Substitutions in a minibinder against a DUF4286 family protein

The target, a Sphingomonadaceae DUF4286 family protein or one domain of it: MASYILVVPSNAKPGQDEEYNRWYDDTHLGDLLAIPGVTKGRRFNADPASPSPPEANYLAIYEIEAEDGAEVLAELGRRAQAGEMEISPTLDTASARMMLYKAR

The starting binder: MSKELAAKKLKEIAQMLRENGLNEMADKLEKLVRDIEEKGLSKKEIKKGLREFIEAFYQEIMKEIKSENKDSELVRVMLEIRFLAIKVLIEV

Predicted starting complex, target first:
Amino acid sequence: MASYILVVPSNAKPGQDEEYNRWYDDTHLGDLLAIPGVTKGRRFNADPASPSPPEANYLAIYEIEAEDGAEVLAELGRRAQAGEMEISPTLDTASARMMLYKAR
Amino acid sequence: MSKELAAKKLKEIAQMLRENGLNEMADKLEKLVRDIEEKGLSKKEIKKGLREFIEAFYQEIMKEIKSENKDSELVRVMLEIRFLAIKVLIEV
Repeated sequence: MASYILVVPSNAKPGQDEEYNRWYDDTHLGDLLAIPGVTKGRRFNADPASPSPPEANYLAIYEIEAEDGAEVLAELGRRAQAGEMEISPTLDTASARMMLYKAR
Repeated sequence: MSKELAAKKLKEIAQMLRENGLNEMADKLEKLVRDIEEKGLSKKEIKKGLREFIEAFYQEIMKEIKSENKDSELVRVMLEIRFLAIKVLIEV
């Protein structure tokens, strides 16, 4: 059993932030939290005080408890491709990244 | 996304599969790319073929994750490739 964070920066398509954030807050966070091993999730805005440009305007951080974090990522992808997770057309998919960090 | 851009991105993904020794999966995706380019598949047909590919690839990823001699770098590459394929599926 190990602890991870999954770090997910992404943007909305130009001009579509309101619907993107509504989908993310009202639907997407819950869908991620339903995946076995995902224990917490929280969203953040890029802050203008940041000395280095944030990678995207929005960031989600999920906490994961799992024996192998790769299995959690594989299940996430399965749910997305199977249509078990709604993916908003307002998501700029080119901006989206998934970065996994394991607790020291 | 246009059908032409989707075919280009899927071709790039197939090359990544080939370069990492995932030849059967690369063969499957290359066939889909040829069908897009030669048979003029609709976007609905492209999505269907891509879902079938991604489902087959998921099974290969899980086999590697569960194997006694798991190659962690191969798993990382497979997850990256799958993420790229899912992006195409979403945008087509």

The site centres on a helical stretch of the target from A70 to Q81, with D68, I87 and the region from T93 to M98 around it. The binder faces it with helices 3 and 4. All structures and effects on binding here are a computer model's estimates, not measurements. Each variant is built on and compared with the current lead, initially the starting binder.

1. Problem: What does I86K in binder helix 4 do? Solution: It is expected to reduce affinity greatly. I86 lies against target G77, and with lysine no reliable binding mode emerges. Glycine leaves a bare patch of helix that suits a nonpolar cover, so burying a charge there is probably costly. The lead stands.

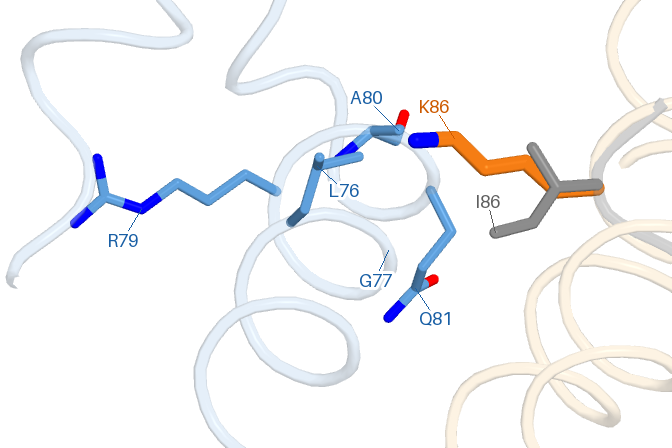
I86K overlaid on the earlier pose near target G77, A80 and Q81, with the old side chain gray, the new one orange and target residues blue. Here and below, any dashes link polar atoms that lie close in one sampled model; the text goes by what most predictions agree on, which may be fewer bonds.

2. Problem: How do Y58D in helix 3 and L79Y in helix 4 fare together? Solution: Expected affinity falls steeply, and the pair is dropped. Y58 rests on target A74 and R78, and L79 on target A70, L73 and A74, but the variant has no dependable pose. Losing one ring or crowding in another could each be responsible.

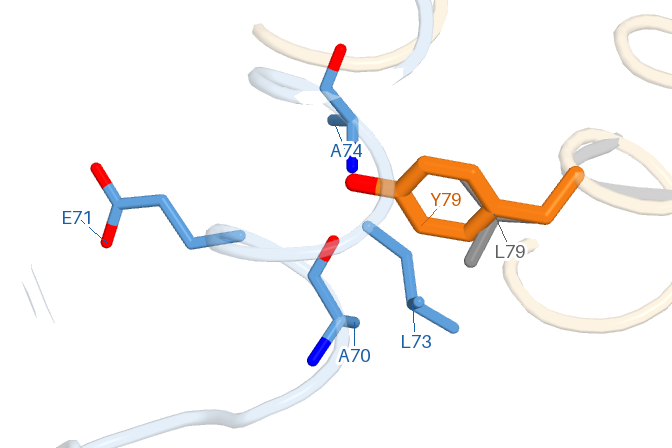
L79Y overlaid on the earlier pose beside target A70, L73 and A74.

3. Problem: What follows from E91D, at the end of helix 4? Solution: It is expected to enhance affinity and becomes the current lead. The shorter acid gives up a salt bridge to target K13 but still touches and hydrogen-bonds to target T93. Binder R82 shifts a backbone hydrogen bond from target G77 to L73 and settles against A74. A close fit at T93 may matter more than the salt bridge.

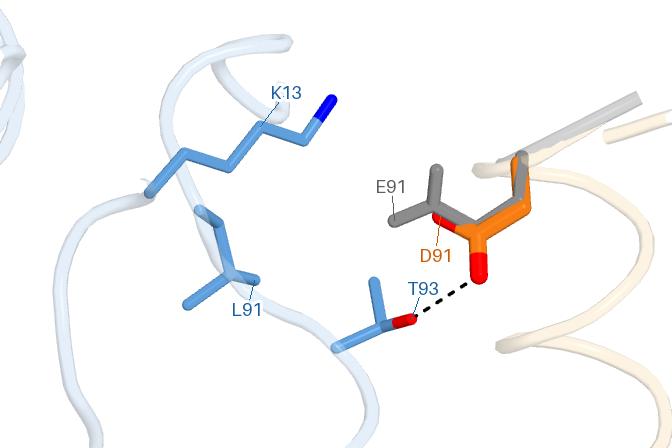
E91D with target K13, L91 and T93.

4. Problem: What is the effect of F83Y in helix 4? Solution: A large reduction in affinity is expected, so phenylalanine stays. F83 lies across target A96, R97 and M98; tyrosine keeps R97 and M98 and hydrogen-bonds to the A96 backbone instead of packing there. These contacts hardly explain the loss, though the hydroxyl may be expensive to bury.

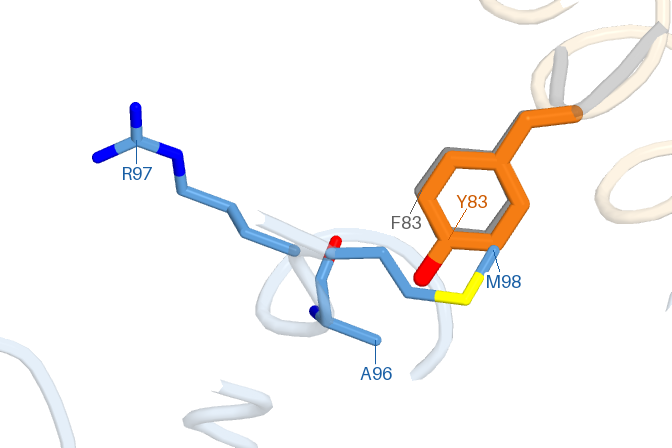
F83Y with target A96, R97 and M98.

5. Problem: What happens with I54F and I65T, both in helix 3? Solution: Affinity is expected to stay about the same, and neither is kept. F54 still leans on target Q81 and adds a backbone hydrogen bond to it, while binder E55 loses its bond to Q81. Position 65 moves from target A70 to E71, and binder I86 reaches target A80. Gains and losses may cancel.

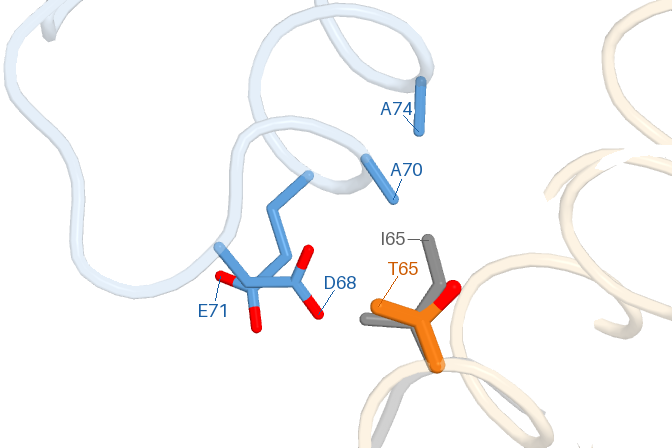
I65T with target D68, A70, E71 and A74.

6. Problem: Does V75I in helix 4 alter binding? Solution: Expected affinity is essentially unchanged, and valine stays. Either side chain only grazes target A70, so the added carbon apparently finds little to grip.

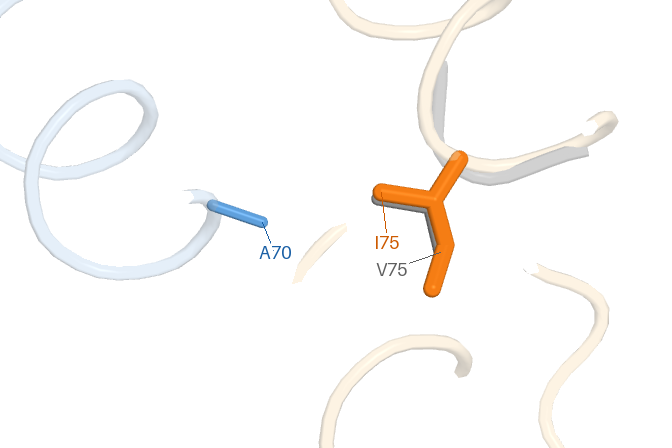
V75I near target A70.

7. Problem: How do Y58M in helix 3 and D91N in helix 4 perform? Solution: The pair is expected to reduce affinity sharply and is discarded. The lead has Y58 against target A74 and R78 and D91 bonded to target T93, whereas the variant cannot be placed with confidence. A ring and a charge vanish together, so this variant cannot apportion blame.

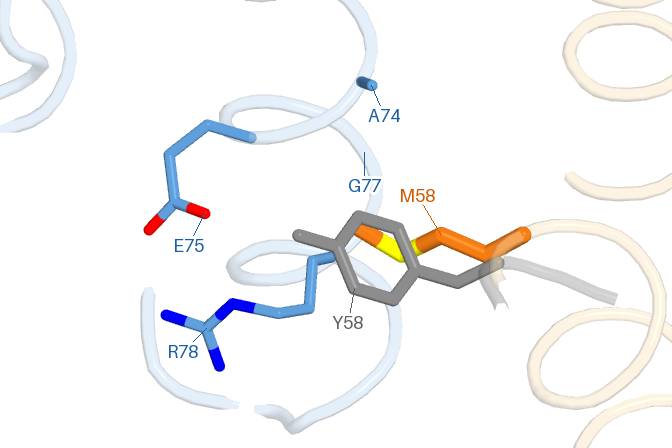
Y58M with target A74, E75 and R78.

8. Problem: What does I65D in helix 3 do? Solution: It is expected to reduce affinity severely, and isoleucine remains. The contact with target A70 gives way to an uncertain pose. Since neutral threonine is tolerated here alongside I54F, the likely trouble is a negative charge near target D68 and E71.

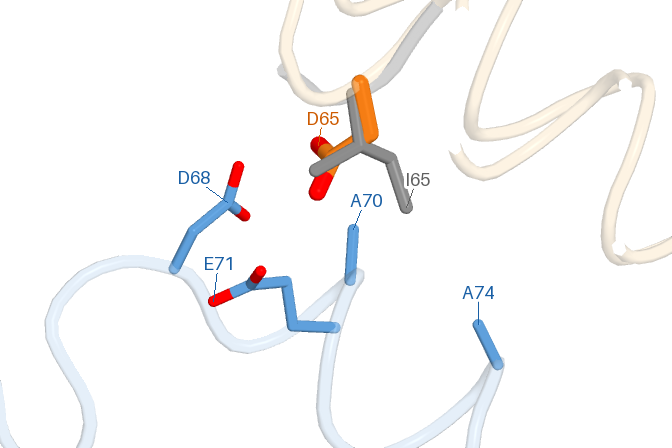
I65D overlaid on the earlier pose near target D68, A70 and E71.

9. Problem: What comes of K87E with L89A in helix 4? Solution: Expected affinity drops heavily, and both are rejected. K87 hydrogen-bonds to the backbone of target T93 and A96, and L89 touches target Q81; the variant yields no trustworthy complex. Glutamate cannot donate to backbone carbonyls and alanine has little reach, so either may contribute.

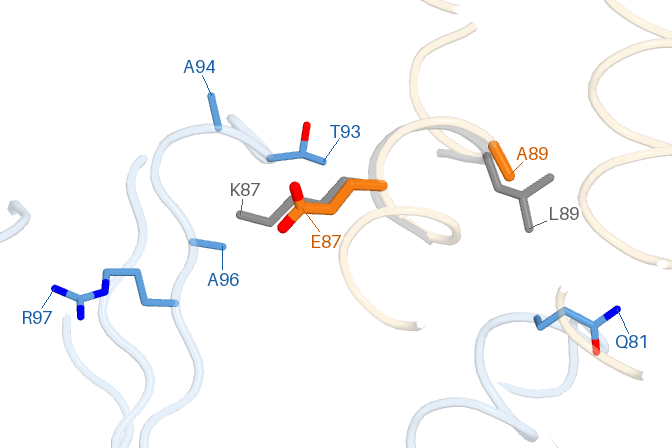
K87E and L89A with target Q81, T93 and A96.

10. Problem: How do G49K in helix 3 and I86L in helix 4 fare? Solution: Together they are expected to enhance affinity, and both enter the current lead. L86 extends the contact at target G77 to A80 and Q81, and binder R51 now touches Q81 and hydrogen-bonds to its backbone. Position 49 has no lasting target contact either way, though replacing glycine may steady the helix. Their shares cannot be separated.

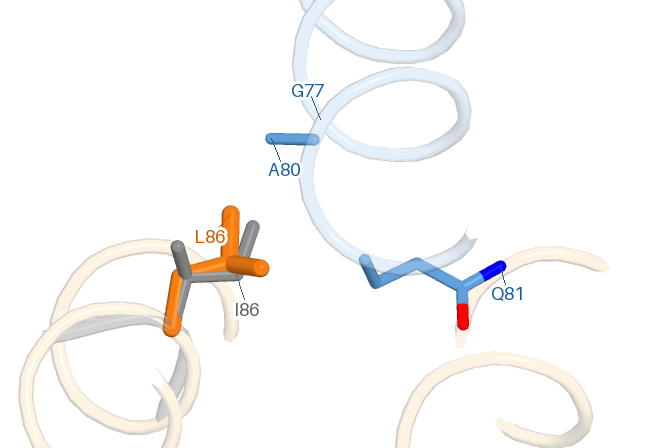
I86L with target G77, A80 and Q81.

11. Problem: What is the effect of E55D in helix 3? Solution: It is expected to reduce affinity, so glutamate stays. Both acids merely brush target Q81, leaving the result unexplained by contacts. Aspartate's lower helix propensity is one possibility.

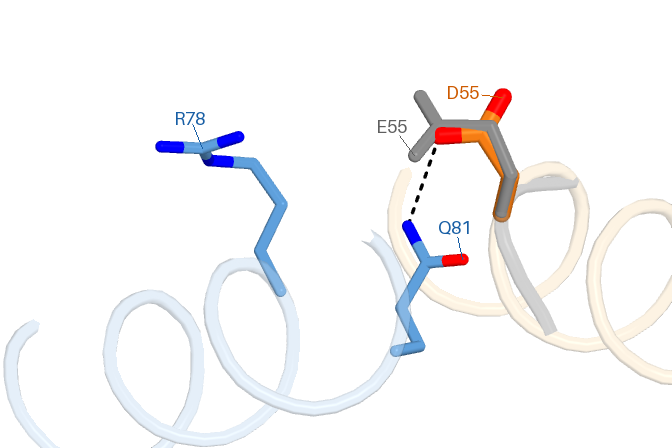
E55D near target R78 and Q81.

12. Problem: What does D91N in helix 4 do alone? Solution: A steep reduction in affinity is expected, and it is not kept. Asparagine retains the hydrogen bond to target T93 but not the packing. Binder L86 leaves target G77, although R51 adds a bond from its own backbone to target Q81. The charge may matter, perhaps because target K13 is nearby. This substitution could account for variant 7 without Y58M.

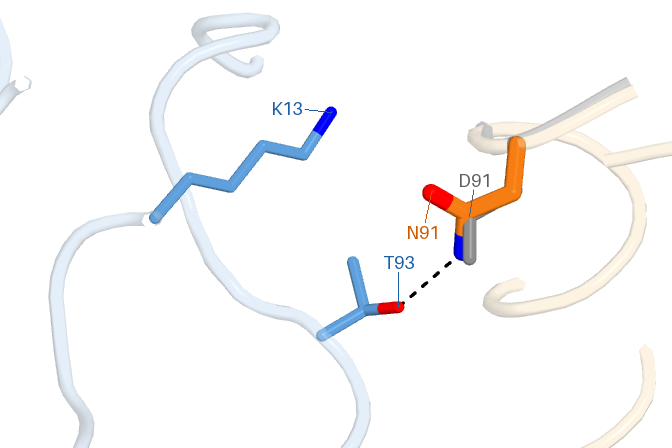
D91N with target K13 and T93.

13. Problem: How does L79M in helix 4 compare? Solution: Expected affinity is reduced, and leucine stays. Methionine still meets target A70, L73 and A74, but binder M62, L86 and L89 lose target E71, G77 and Q81, respectively, while binder I65 picks up E71. Leucine's branched shape may seat the helices better.

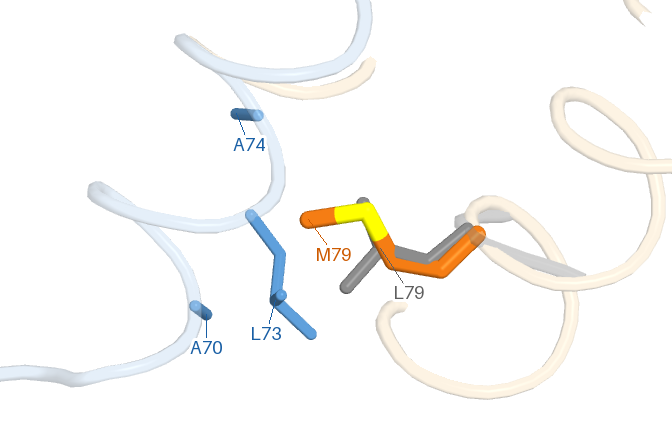
L79M with target A70, L73 and A74.

14. Problem: What results from E55N in helix 3 with K87I in helix 4? Solution: The pair is expected to reduce affinity and is set aside. N55 turns a glancing contact with target Q81 into a hydrogen bond. Binder I87 still touches target T93 but cannot reproduce lysine's bonds to the T93 and A96 backbone. Binder F83 loses target R97, and binder I65 gains target E71. The missing bonds are a plausible cause, but neither substitution is isolated.

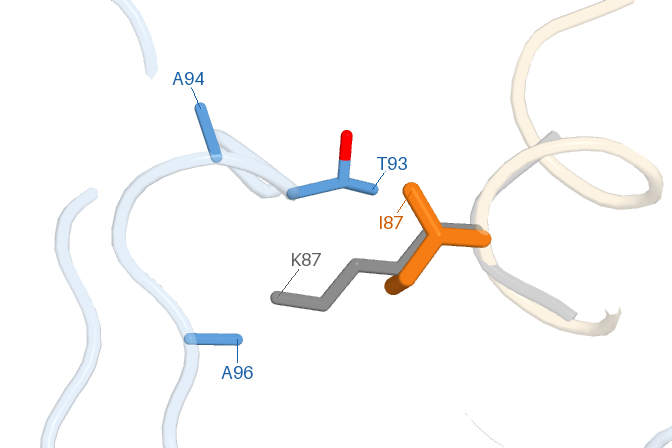
K87I with target T93, A94 and A96.

15. Problem: What about D91T in helix 4? Solution: It is expected to reduce affinity, so aspartate remains. Threonine touches target T93 without hydrogen-bonding to it. Taken with glutamate and asparagine, this suggests that short reach and negative charge work best together.

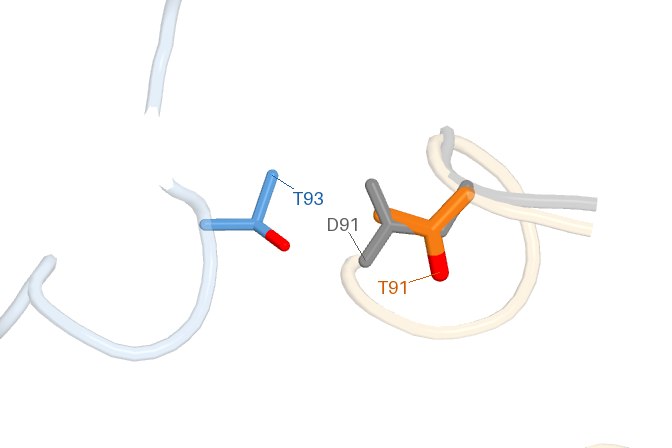
D91T beside target T93.

16. Problem: What does R82M in helix 4 do? Solution: It is expected to enhance affinity and becomes the current lead. Methionine forfeits arginine's hydrogen bonds to the backbone of target L73 and A74 but still covers A74 and G77. Binder F83 moves from target A96 and R97 to L73 and L76, and binder Y58 gains a hydrogen bond to target E75. An uncharged chain probably suits this nonpolar patch and lets its neighbours settle.

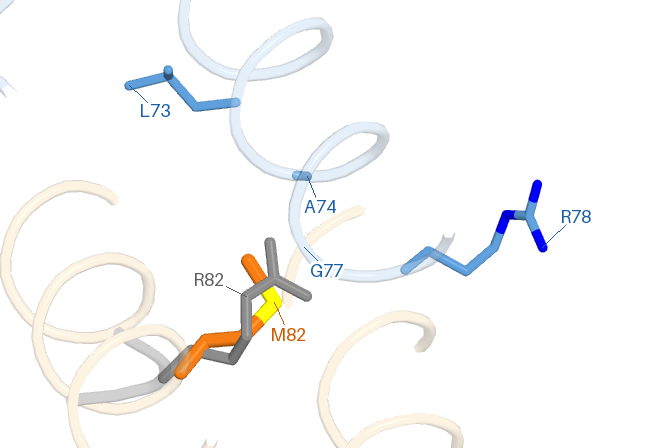
R82M with target L73, A74, G77 and R78.

17. Problem: How does L79G in helix 4 fare? Solution: Reduced affinity is expected, and the lead stands. Glycine abandons target A70, L73 and A74, while binder M82 loses A74 and binder F83 slips from target L73 and L76 back to A96. Binder I65 gains target D68 and E71, apparently without compensating. Leucine seems to support the surrounding hydrophobic cluster.

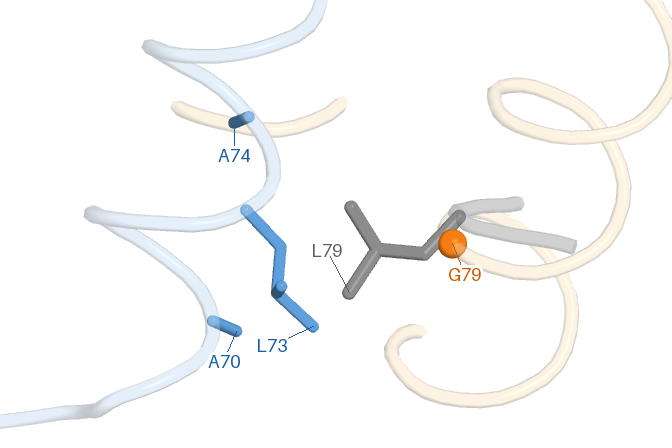
L79G with target A70, L73 and A74.

18. Problem: What is the effect of Y58W in helix 3? Solution: Affinity is expected to hold roughly level, so tyrosine stays. Tryptophan still rests on target A74 and R78, exchanging the hydrogen bond to target E75 for one to the A74 backbone. Binder E55 loses a bond to target Q81. Either ring seems to serve.

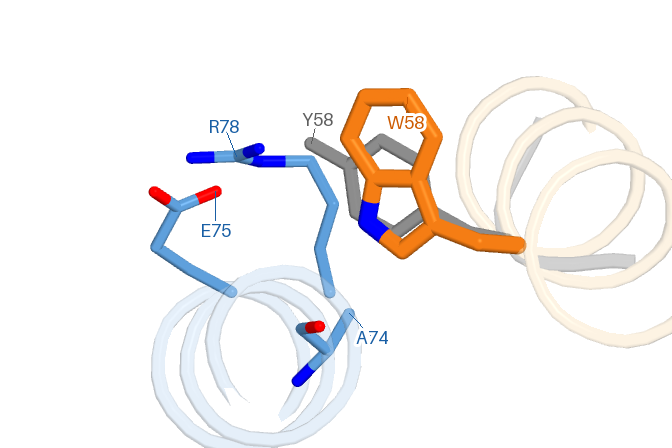
Y58W with target A74, E75 and R78.

The best design carries G49K, R82M, I86L and E91D, which together are expected to enhance affinity greatly over the start: MSKELAAKKLKEIAQMLRENGLNEMADKLEKLVRDIEEKGLSKKEIKKKLREFIEAFYQEIMKEIKSENKDSELVRVMLEIMFLALKVLIDV

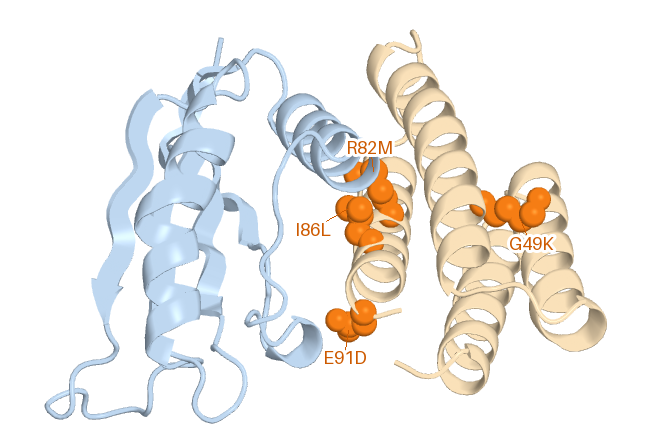
The final complex, with the target pale blue, the binder pale orange and side chains that differ from the start as orange spheres.

The predictions favor a nonpolar cover over the target helix from A70 to Q81. Binder L79, M82, F83 and L86 supply it, with L86 assessed only alongside K49. An aromatic residue at binder position 58 suits target A74 and R78.

Around this core, the predictions favor a short acid at binder position 91 against target T93 and, less certainly, lysine at 87 bonding to the target backbone. In the final model, binder R51, I54, E55 and L89 surround target Q81, and binder K66 and K70 pair with target E71 and D68, though neither lysine is varied.

The predictions argue against positive charge at binder positions 82 and 86, aspartate at 55 or 65, tyrosine at 83, methionine or glycine at 79, and asparagine or threonine at 91. On this target they often reward close nonpolar packing over an extra polar bond.